Swaps in a helical minibinder against a bacterial dioxygenase

The target is a dioxygenase from Pseudomonadota, possibly a single domain of the protein. Its site spans two helices and the neighboring strands and loops, a surface with many acidic side chains and a few hydrophobic ones.

Target sequence: MLAYTMVGTKDLARALRFYTPLFNAMGLDICWQDDSCVSFGDPDDVNVPQYFVGYPFDGHEATVGNGTMTAFQFADIKEVDTLHHLALESGGSDEGAPGFRPQYGDGFYAAYVRDPDGNKLAFVVYPHRVKL

The 77-residue minibinder lays two helices across this site. Starting sequence: SSEEKLKVIKRIQRRAERKLNQFIFKYKSMAKSTKDKKEKEKAEKKVAQLKEQLKNLKAIFARMKKKARAKIRKENQ

The two are predicted to dock like this:
């Protein structure tokens, strides 16, 4: 469905210190890199969507899009717990501890962080999408 | 349980390190086999980058495991 998404940063080196270990723990890595922008995905599979972090094209300082969030899906709630912990160890901040969110459906489990620029991320088990 | 959380942390670390080592091997092989000086230098730079990533990943997981082990000891008091 998605080819890629992008979030902005005020400091790309700081953002990479957060995102690189996070994506490495998901078995992903840098697919594209230049002075202003880096992408993460599967270097061996071009069909895996990429996540871009970089300086805005217009040269102005990056801002957080109010109400935006990127959610990463997992099959196992313990992986959600671990990725949340890893994100905090890598320079993120807590935006919602791991737990079930029954208002979003039985078995929905989520944790939330913000990256060093304030961009919101979620780690989720989403049973309706994983039950096949 | 806190013991199960530590087990999952270790499992995720092993998978992540295995993937990074596979990428390191791939780019080392590319650097060794290419005749193009620019491509060789690019592959060698990627190997150095991946080794730095692996070192940083190990440090992060070491801190996570230390905290998990401390919690297990506290729960056993």
């Amino acid at each position: 469905m998605l080819a890629y998404t992008m979030v902005g940063t005020k400091d790309l080196a700081r953002a990479l210190r957060f995102y690189t270990p996070l994506f490495n723990a998901m078995g992903l890595d840098i697919c594209w890199q230049d002075d202003s922008c880096v992408s993460f995905g599967d270097p061996d599979d071009v069909n895996v969507p990429q996540y871009f972090v970089g300086y805005p094209f217009d040269g102005h300082e990056a801002t957080v899009g109010n109400g935006t969030m990127t959610a990463f899906q997992f099959a196992d709630i313990k992986e959600v717990d671990t990725l949340h912990h890893l994100a905090l160890e890598s320079g993120g901040s807590d935006e919602g501890a791991p737990g079930f969110r029954p208002q979003y459906g039985d078995g929905f489990y989520a944790a939330y962080v913000r990256d060093p620029d304030g961009n919101k991320l979620a780690f989720v088990v989403y049973p309706h999408r994983v039950k096949l | 349980s806190s013991e199960e959380k530590l087990k999952v942390i270790k499992r995720i670390q092993r998978r992540a390190e295995r993937k990074l080592n596979q990428f390191i091997f791939k780019y080392k092989s590319m650097a060794k086999s290419t005749k193009d000086k620019k491509e060789k230098e690019k592959a060698e730079k990627k190997v150095a980058q991946l080794k730095e990533q692996l070192k940083n990943l190990k440090a992060i997981f070491a801190r996570m495991k230390k905290k998990a082990r401390a919690k297990i000891r506290k729960e056993n008091q």

Structures and effects on binding are all computed, and none is measured. Each mutant is made from, and compared with, the best design so far.

Here's what V8S and I12V are predicted to do to this binder: they raise affinity. Both sit in helix 1. V8 only packs against target K78, whereas S8 keeps that packing and hydrogen bonds to the K78 backbone and target T82. The smaller V12 still touches T82 but lets go of target E79. The serine hydroxyl plausibly suits this polar spot, though the swaps share the credit. Both are carried forward.

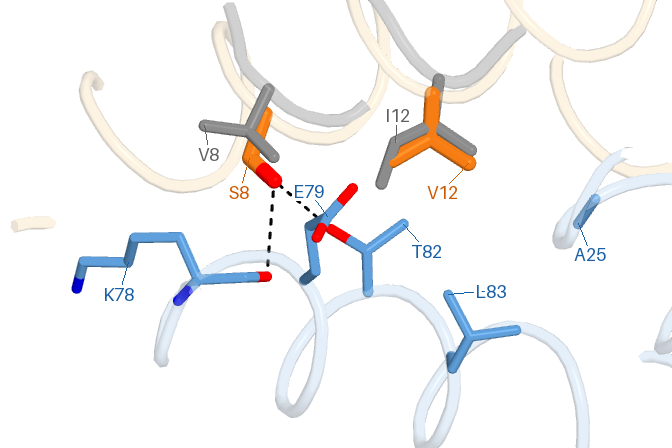
I12V and V8S near target K78, E79 and T82, with old side chains gray, new ones orange and target residues blue. These views use one predicted model apiece and draw its polar contacts as dashes; the text follows the consensus of the predictions, so the two can differ.

With L20T, L50M, L57P and M64R, the binder is expected to bind far less tightly. No reliable pose emerges. Previously, binder L20 rests on target N24, L57 on target P21, and M64 on target T82, H85 and L86. Proline probably disrupts helix 2, and arginine brings charge to a partly hydrophobic patch.

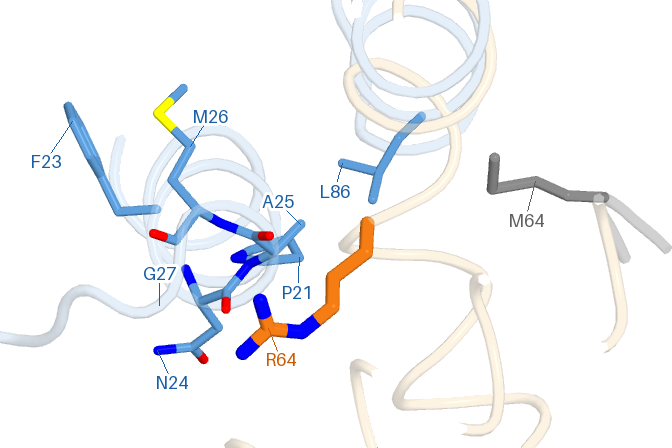
M64R, overlaid on the earlier pose, with target P21, A25 and L86.

The predicted binding call for A16N, L50F, Q53I and I60V is a loss. The binder shifts on the target. N16 hydrogen bonds to target P21 and N24, F50 reaches target L16, I30 and Q33, and V60 moves from target P21 to E89. However, I53 cannot make glutamine's hydrogen bonds to target N24 and D29, and binder S8 and R11 lose their hold on target K78 and D76. The new contacts apparently cannot repay the old ones.

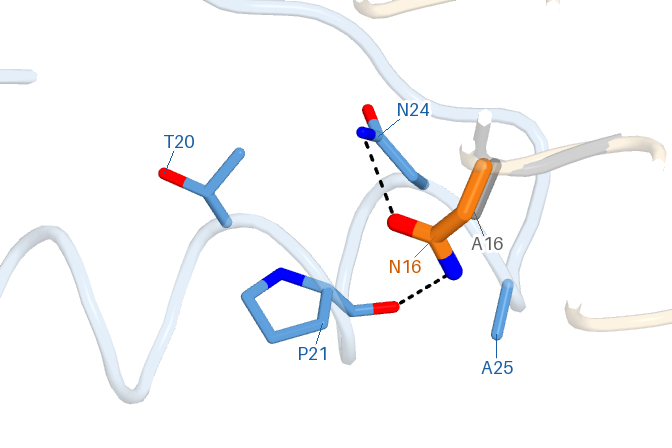
A16N near target P21, N24 and A25, with the old binder overlaid on the new pose.

Note: S1E, V12N, L20H and K67Y are expected to weaken the complex greatly. The binder's placement becomes uncertain. The swaps put polar groups where binder V12 and L20 pack on target T82 and N24, and remove the charge that pairs K67 with target E89. Any of these could contribute.

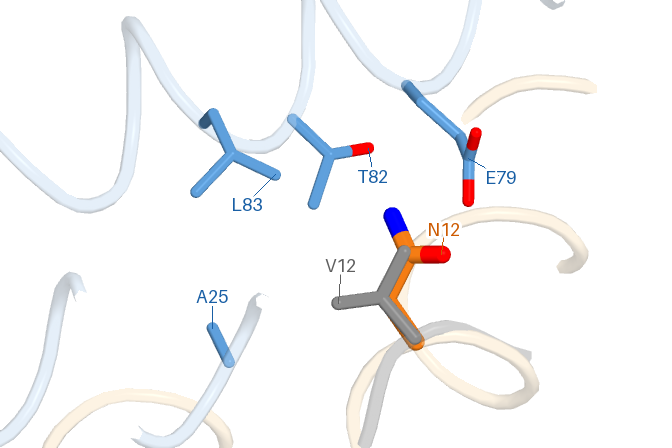
V12N, overlaid on the earlier pose, near target A25, E79 and T82.

K46F and L50A are predicted to lower affinity sharply. In helix 2, F46 trades a salt bridge to target D29 for packing on target Q33, and A50 loses leucine's faint touch on D29. Across in helix 1, binder K26 also loses its salt bridge to target D44. This acidic end of the site seems to need positive partners.

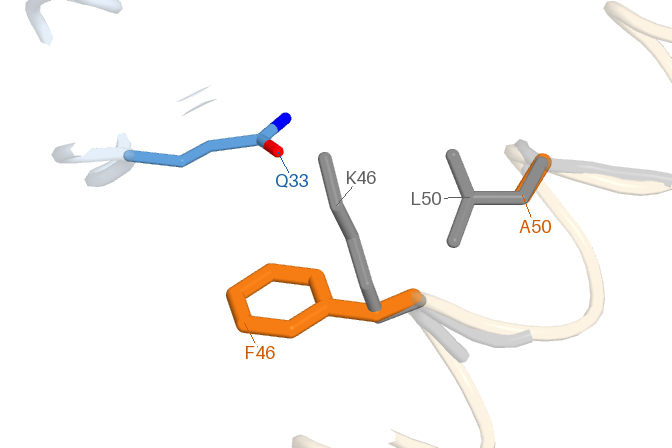
K46F and L50A with target Q33, the old binder overlaid on the new pose.

With S8D, V12A, L50V and K67A, the binder is expected to bind much less tightly. The prediction settles on no pose. Aspartate cannot donate a hydrogen bond as the S8 hydroxyl can, and it adds negative charge near target E79. The alanines trim the packing on target T82 and remove a salt bridge to target E89.

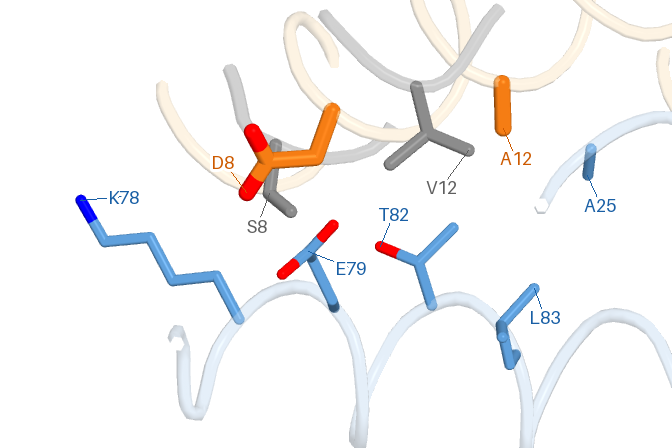
S8D and V12A near target K78, E79 and T82.

The computed binding call for V12Q and R63H is a large loss. There is no dependable pose to inspect. Glutamine is longer and more polar than the valine lying against target T82, while histidine, short and mostly neutral, is probably a poor substitute in R63's salt bridge to target E89.

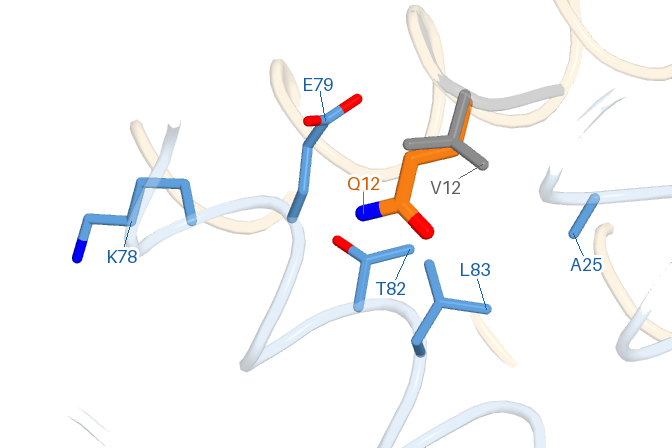
V12Q, overlaid on the earlier pose, near target A25, E79 and T82.

Note: A16S, F23N, K46F and K67G are expected to weaken the complex considerably. N23 hydrogen bonds to target D29 but gives up phenylalanine's packing on D29 and P43, and S16 only grazes target A25. Salt bridges vanish at both ends of the site, from binder positions 26, 46 and 67, which likely outweighs the new hydrogen bond.

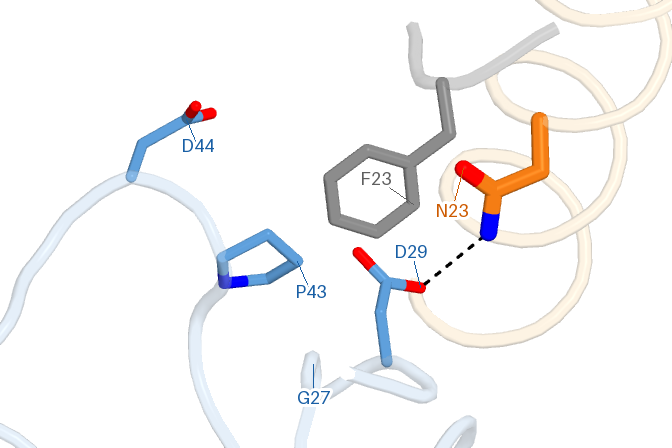
F23N near target G27, D29, P43 and D44.

Here's the predicted effect of E4Y, K26R, Q49M and M64L: they lower affinity. Y4 packs on target K78, R26 preserves the salt bridge to target D44, and L64 stays on target H85 and L86 while exchanging T82 for E89. M49 drops the hydrogen bond to target Q33, and the unchanged binder Q53 loses its bonds to target N24 and D29. Those polar losses may be the cost.

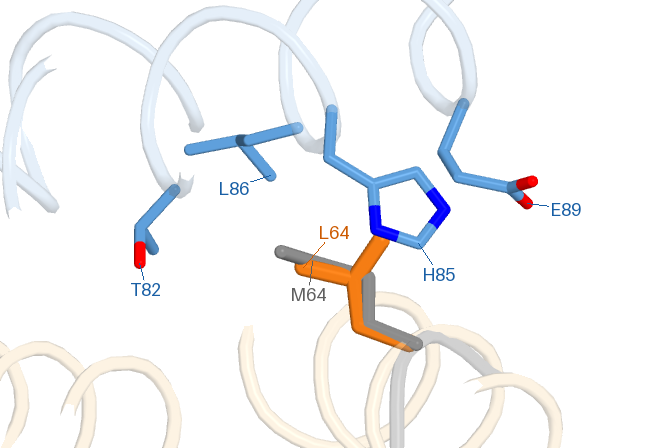
M64L near target T82, H85, L86 and E89.

With L20F and L50M, the binder is expected to bind far less tightly. F20 keeps leucine's contact with target N24 and also reaches target D29, which M50 only brushes, as L50 does. Binder K19 even gains a salt bridge to target D42. The contacts do not explain this result.

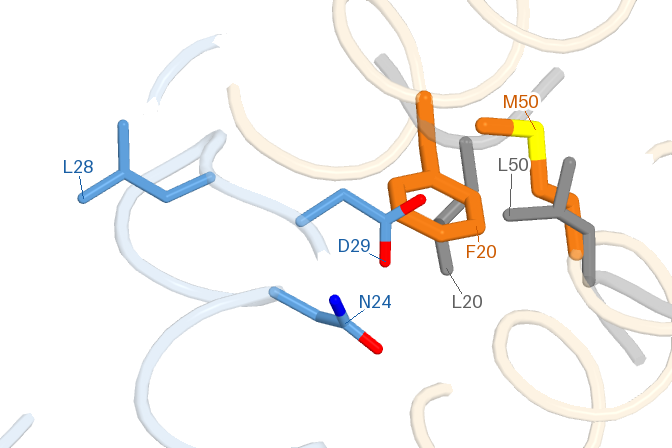
L20F and L50M near target N24, L28 and D29.

The modelled binding call for Q53T and K67D is a heavy loss. T53 still packs on target T20 but seems too short for the hydrogen bonds to target N24 and D29. D67 sets a negative charge beside target E89, so attraction likely becomes repulsion. The salt bridges from binder K26 and K46 also disappear.

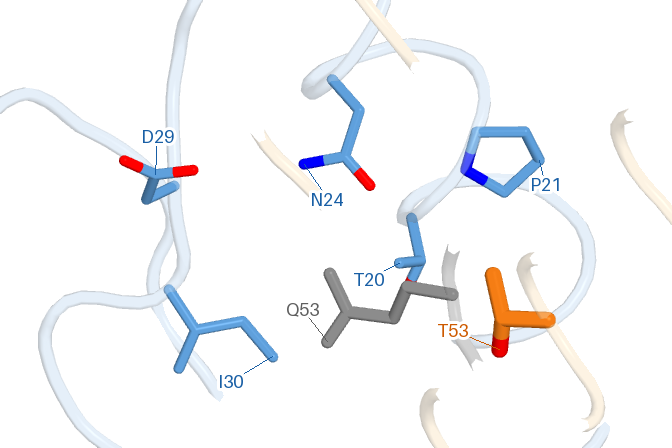
Q53T near target T20, N24 and D29.

Note: F23Y and K46E are expected to weaken the complex severely. Y23 hydrogen bonds to target N24 and D29 but leaves P43, and E46 makes no lasting contact where lysine pairs with D29. The binder shifts, and its S8 loses the hydrogen bonds to target K78 and T82. An acid facing D29 is a plausible cause.

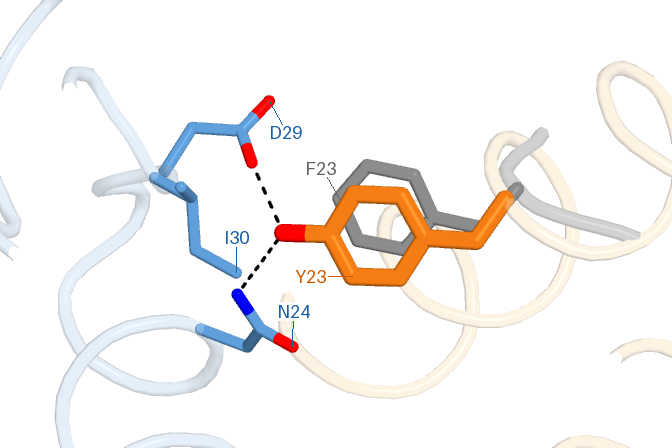
F23Y near target N24, D29 and I30, with the old binder overlaid on the new pose.

K26I and K46N are predicted to lower affinity steeply. The binder no longer docks with any certainty. These lysines, one on each helix, form salt bridges to target D44 and D29, and both replacements are neutral. This points again to charge pairing at that end.

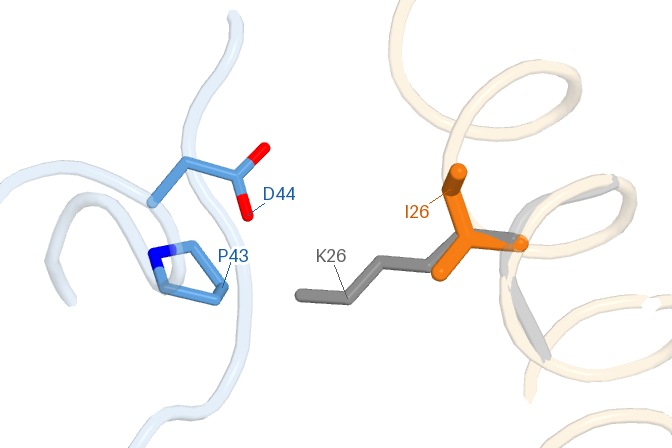
K26I, overlaid on the earlier pose, near target P43 and D44.

With K5N, R15Y, K46M and F61I, the binder is expected to bind much less tightly. No trustworthy pose results. Binder K5 only skims target D81, but R15 and K46 pair with target E79 and D29, and F61 covers target L86. Methionine has roughly lysine's reach without its charge, which is probably what D29 needs.

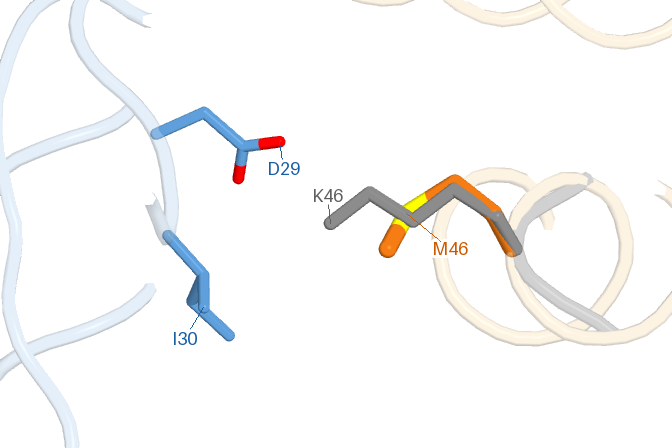
K46M, overlaid on the earlier pose, near target D29 and I30.

The predicted binding call for R15Q, Q53Y, R63M and K67R is a large loss. The pose is again unresolved. R67 stays positive, but the charges binder R15 and R63 offer to target E79 and E89 are gone. A bulky ring also replaces the glutamine bonded to target N24 and D29, so several causes are possible.

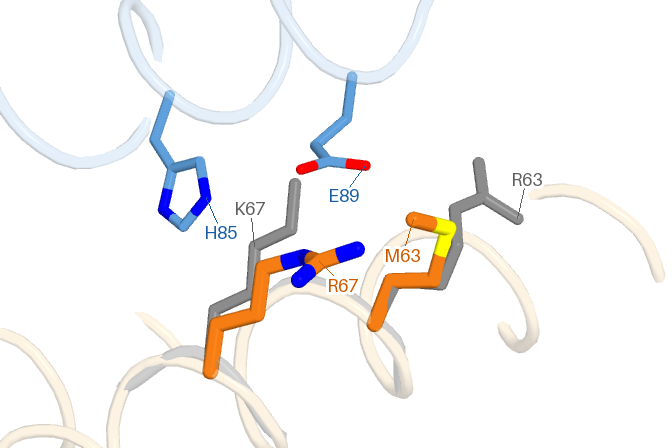
K67R and R63M, overlaid on the earlier pose, near target H85 and E89.

Note: K5L, F23R, D36S and R69E are expected to strengthen the complex. L5 packs on target D81 and H85, where lysine hardly makes contact. R23 retains phenylalanine's packing on target D29 and P43, and adds a hydrogen bond to the target G27 backbone and salt bridges to D42 and D44. Arginine's long stem and charged tip appear well matched to this acidic loop. Binder positions 36 and 69 make no stable contact before or after. No swap is tested alone, and all four are carried forward.

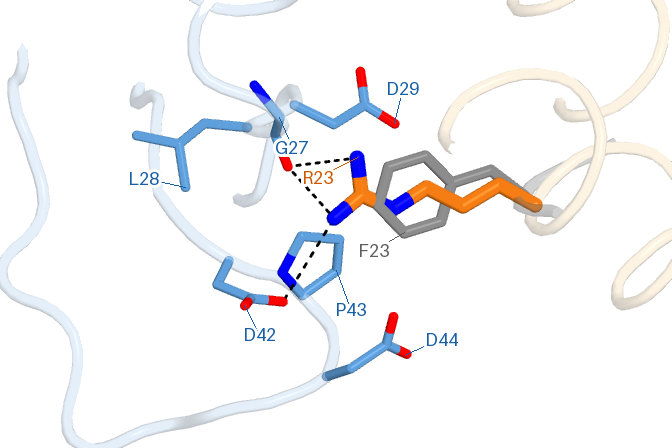
F23R near target G27, D29, D42, P43 and D44.

Here's what L5E, I9R, R23K and L57F are predicted to do: they lower affinity. E5 places an acid beside target D81. K23 pairs with target D29 but loses arginine's contacts with G27, D42, P43 and D44, suggesting that positive charge alone is insufficient. R9 packs on target T82 and H85, and F57 spreads from target P21 onto N24 and A25, apparently without compensating.

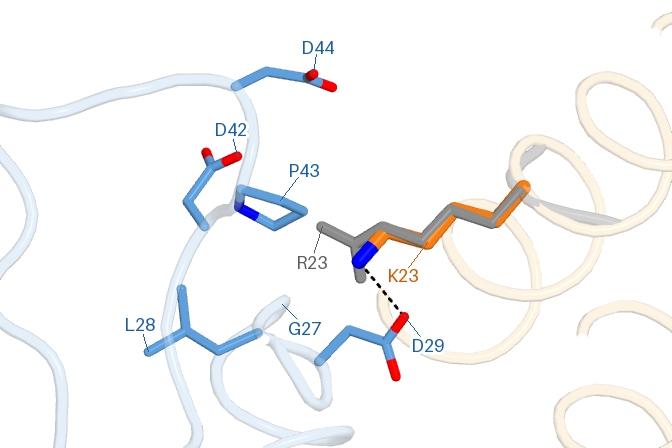
R23K near target G27, D29, D42 and D44.

With L5Y, A16G, R23W and K46R, the binder is expected to bind about as tightly. Y5 packs on target D81 and T82 and hydrogen bonds to H85, while G16 barely reaches target A25. W23 gives up arginine's salt bridges but packs on target L28, D29 and P43 and hydrogen bonds to D44. R46 keeps the salt bridge to D29. Gains and losses may cancel, and the best design so far stays unchanged.

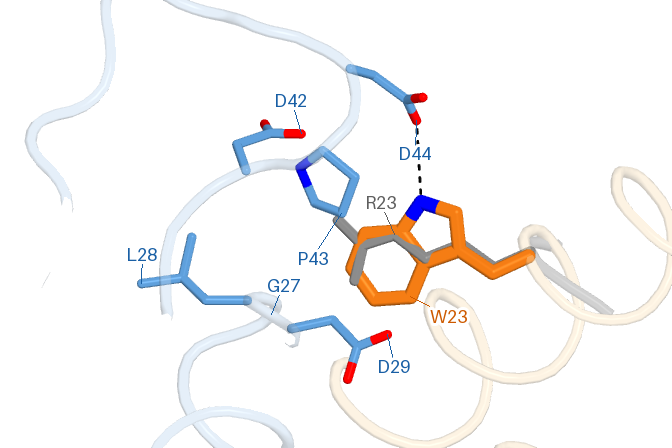
R23W near target L28, D29, P43 and D44.

The overall best design carries K5L, V8S, I12V, F23R, D36S and R69E. It is predicted to bind more tightly than the start, with a confidently modelled interface.

Final sequence: SSEELLKSIKRVQRRAERKLNQRIFKYKSMAKSTKSKKEKEKAEKKVAQLKEQLKNLKAIFARMKKKAEAKIRKENQ

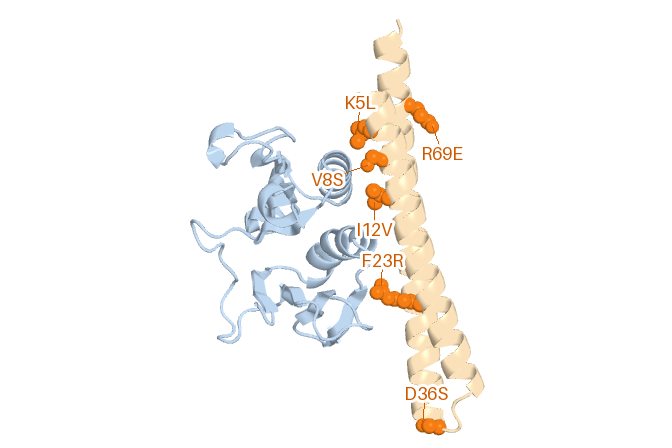
The final complex, with the target pale blue, the binder pale orange and side chains that differ from the start as orange spheres.

The predictions favor a binder that meets this target's acids with positive charge: binder R11 to target D76, R15 to E79, K26 to D44, lysine or arginine at 46 to D29, and R63 and K67 to E89. At binder position 23, they favor a large side chain that covers target P43 and reaches D44, as arginine and tryptophan do.

They also favor serine at binder position 8 for hydrogen bonds to target K78 and T82, and glutamines at 49 and 53 for target Q33 and N24. Packing comes from leucine or tyrosine at binder position 5 near target D81 and H85, valine at 12 on T82, leucine at 20 on N24, L57 and I60 on P21, and F61 and M64 on L86.

The changes to avoid are acids facing target D29, D81 or E89, neutral replacements for the salt-bridging residues, polar side chains at binder position 12, and proline within a helix. Every mutant that replaces binder L20, L50 or Q53 is also predicted to bind less well. Since all swaps come in groups, these preferences for individual positions remain inferences.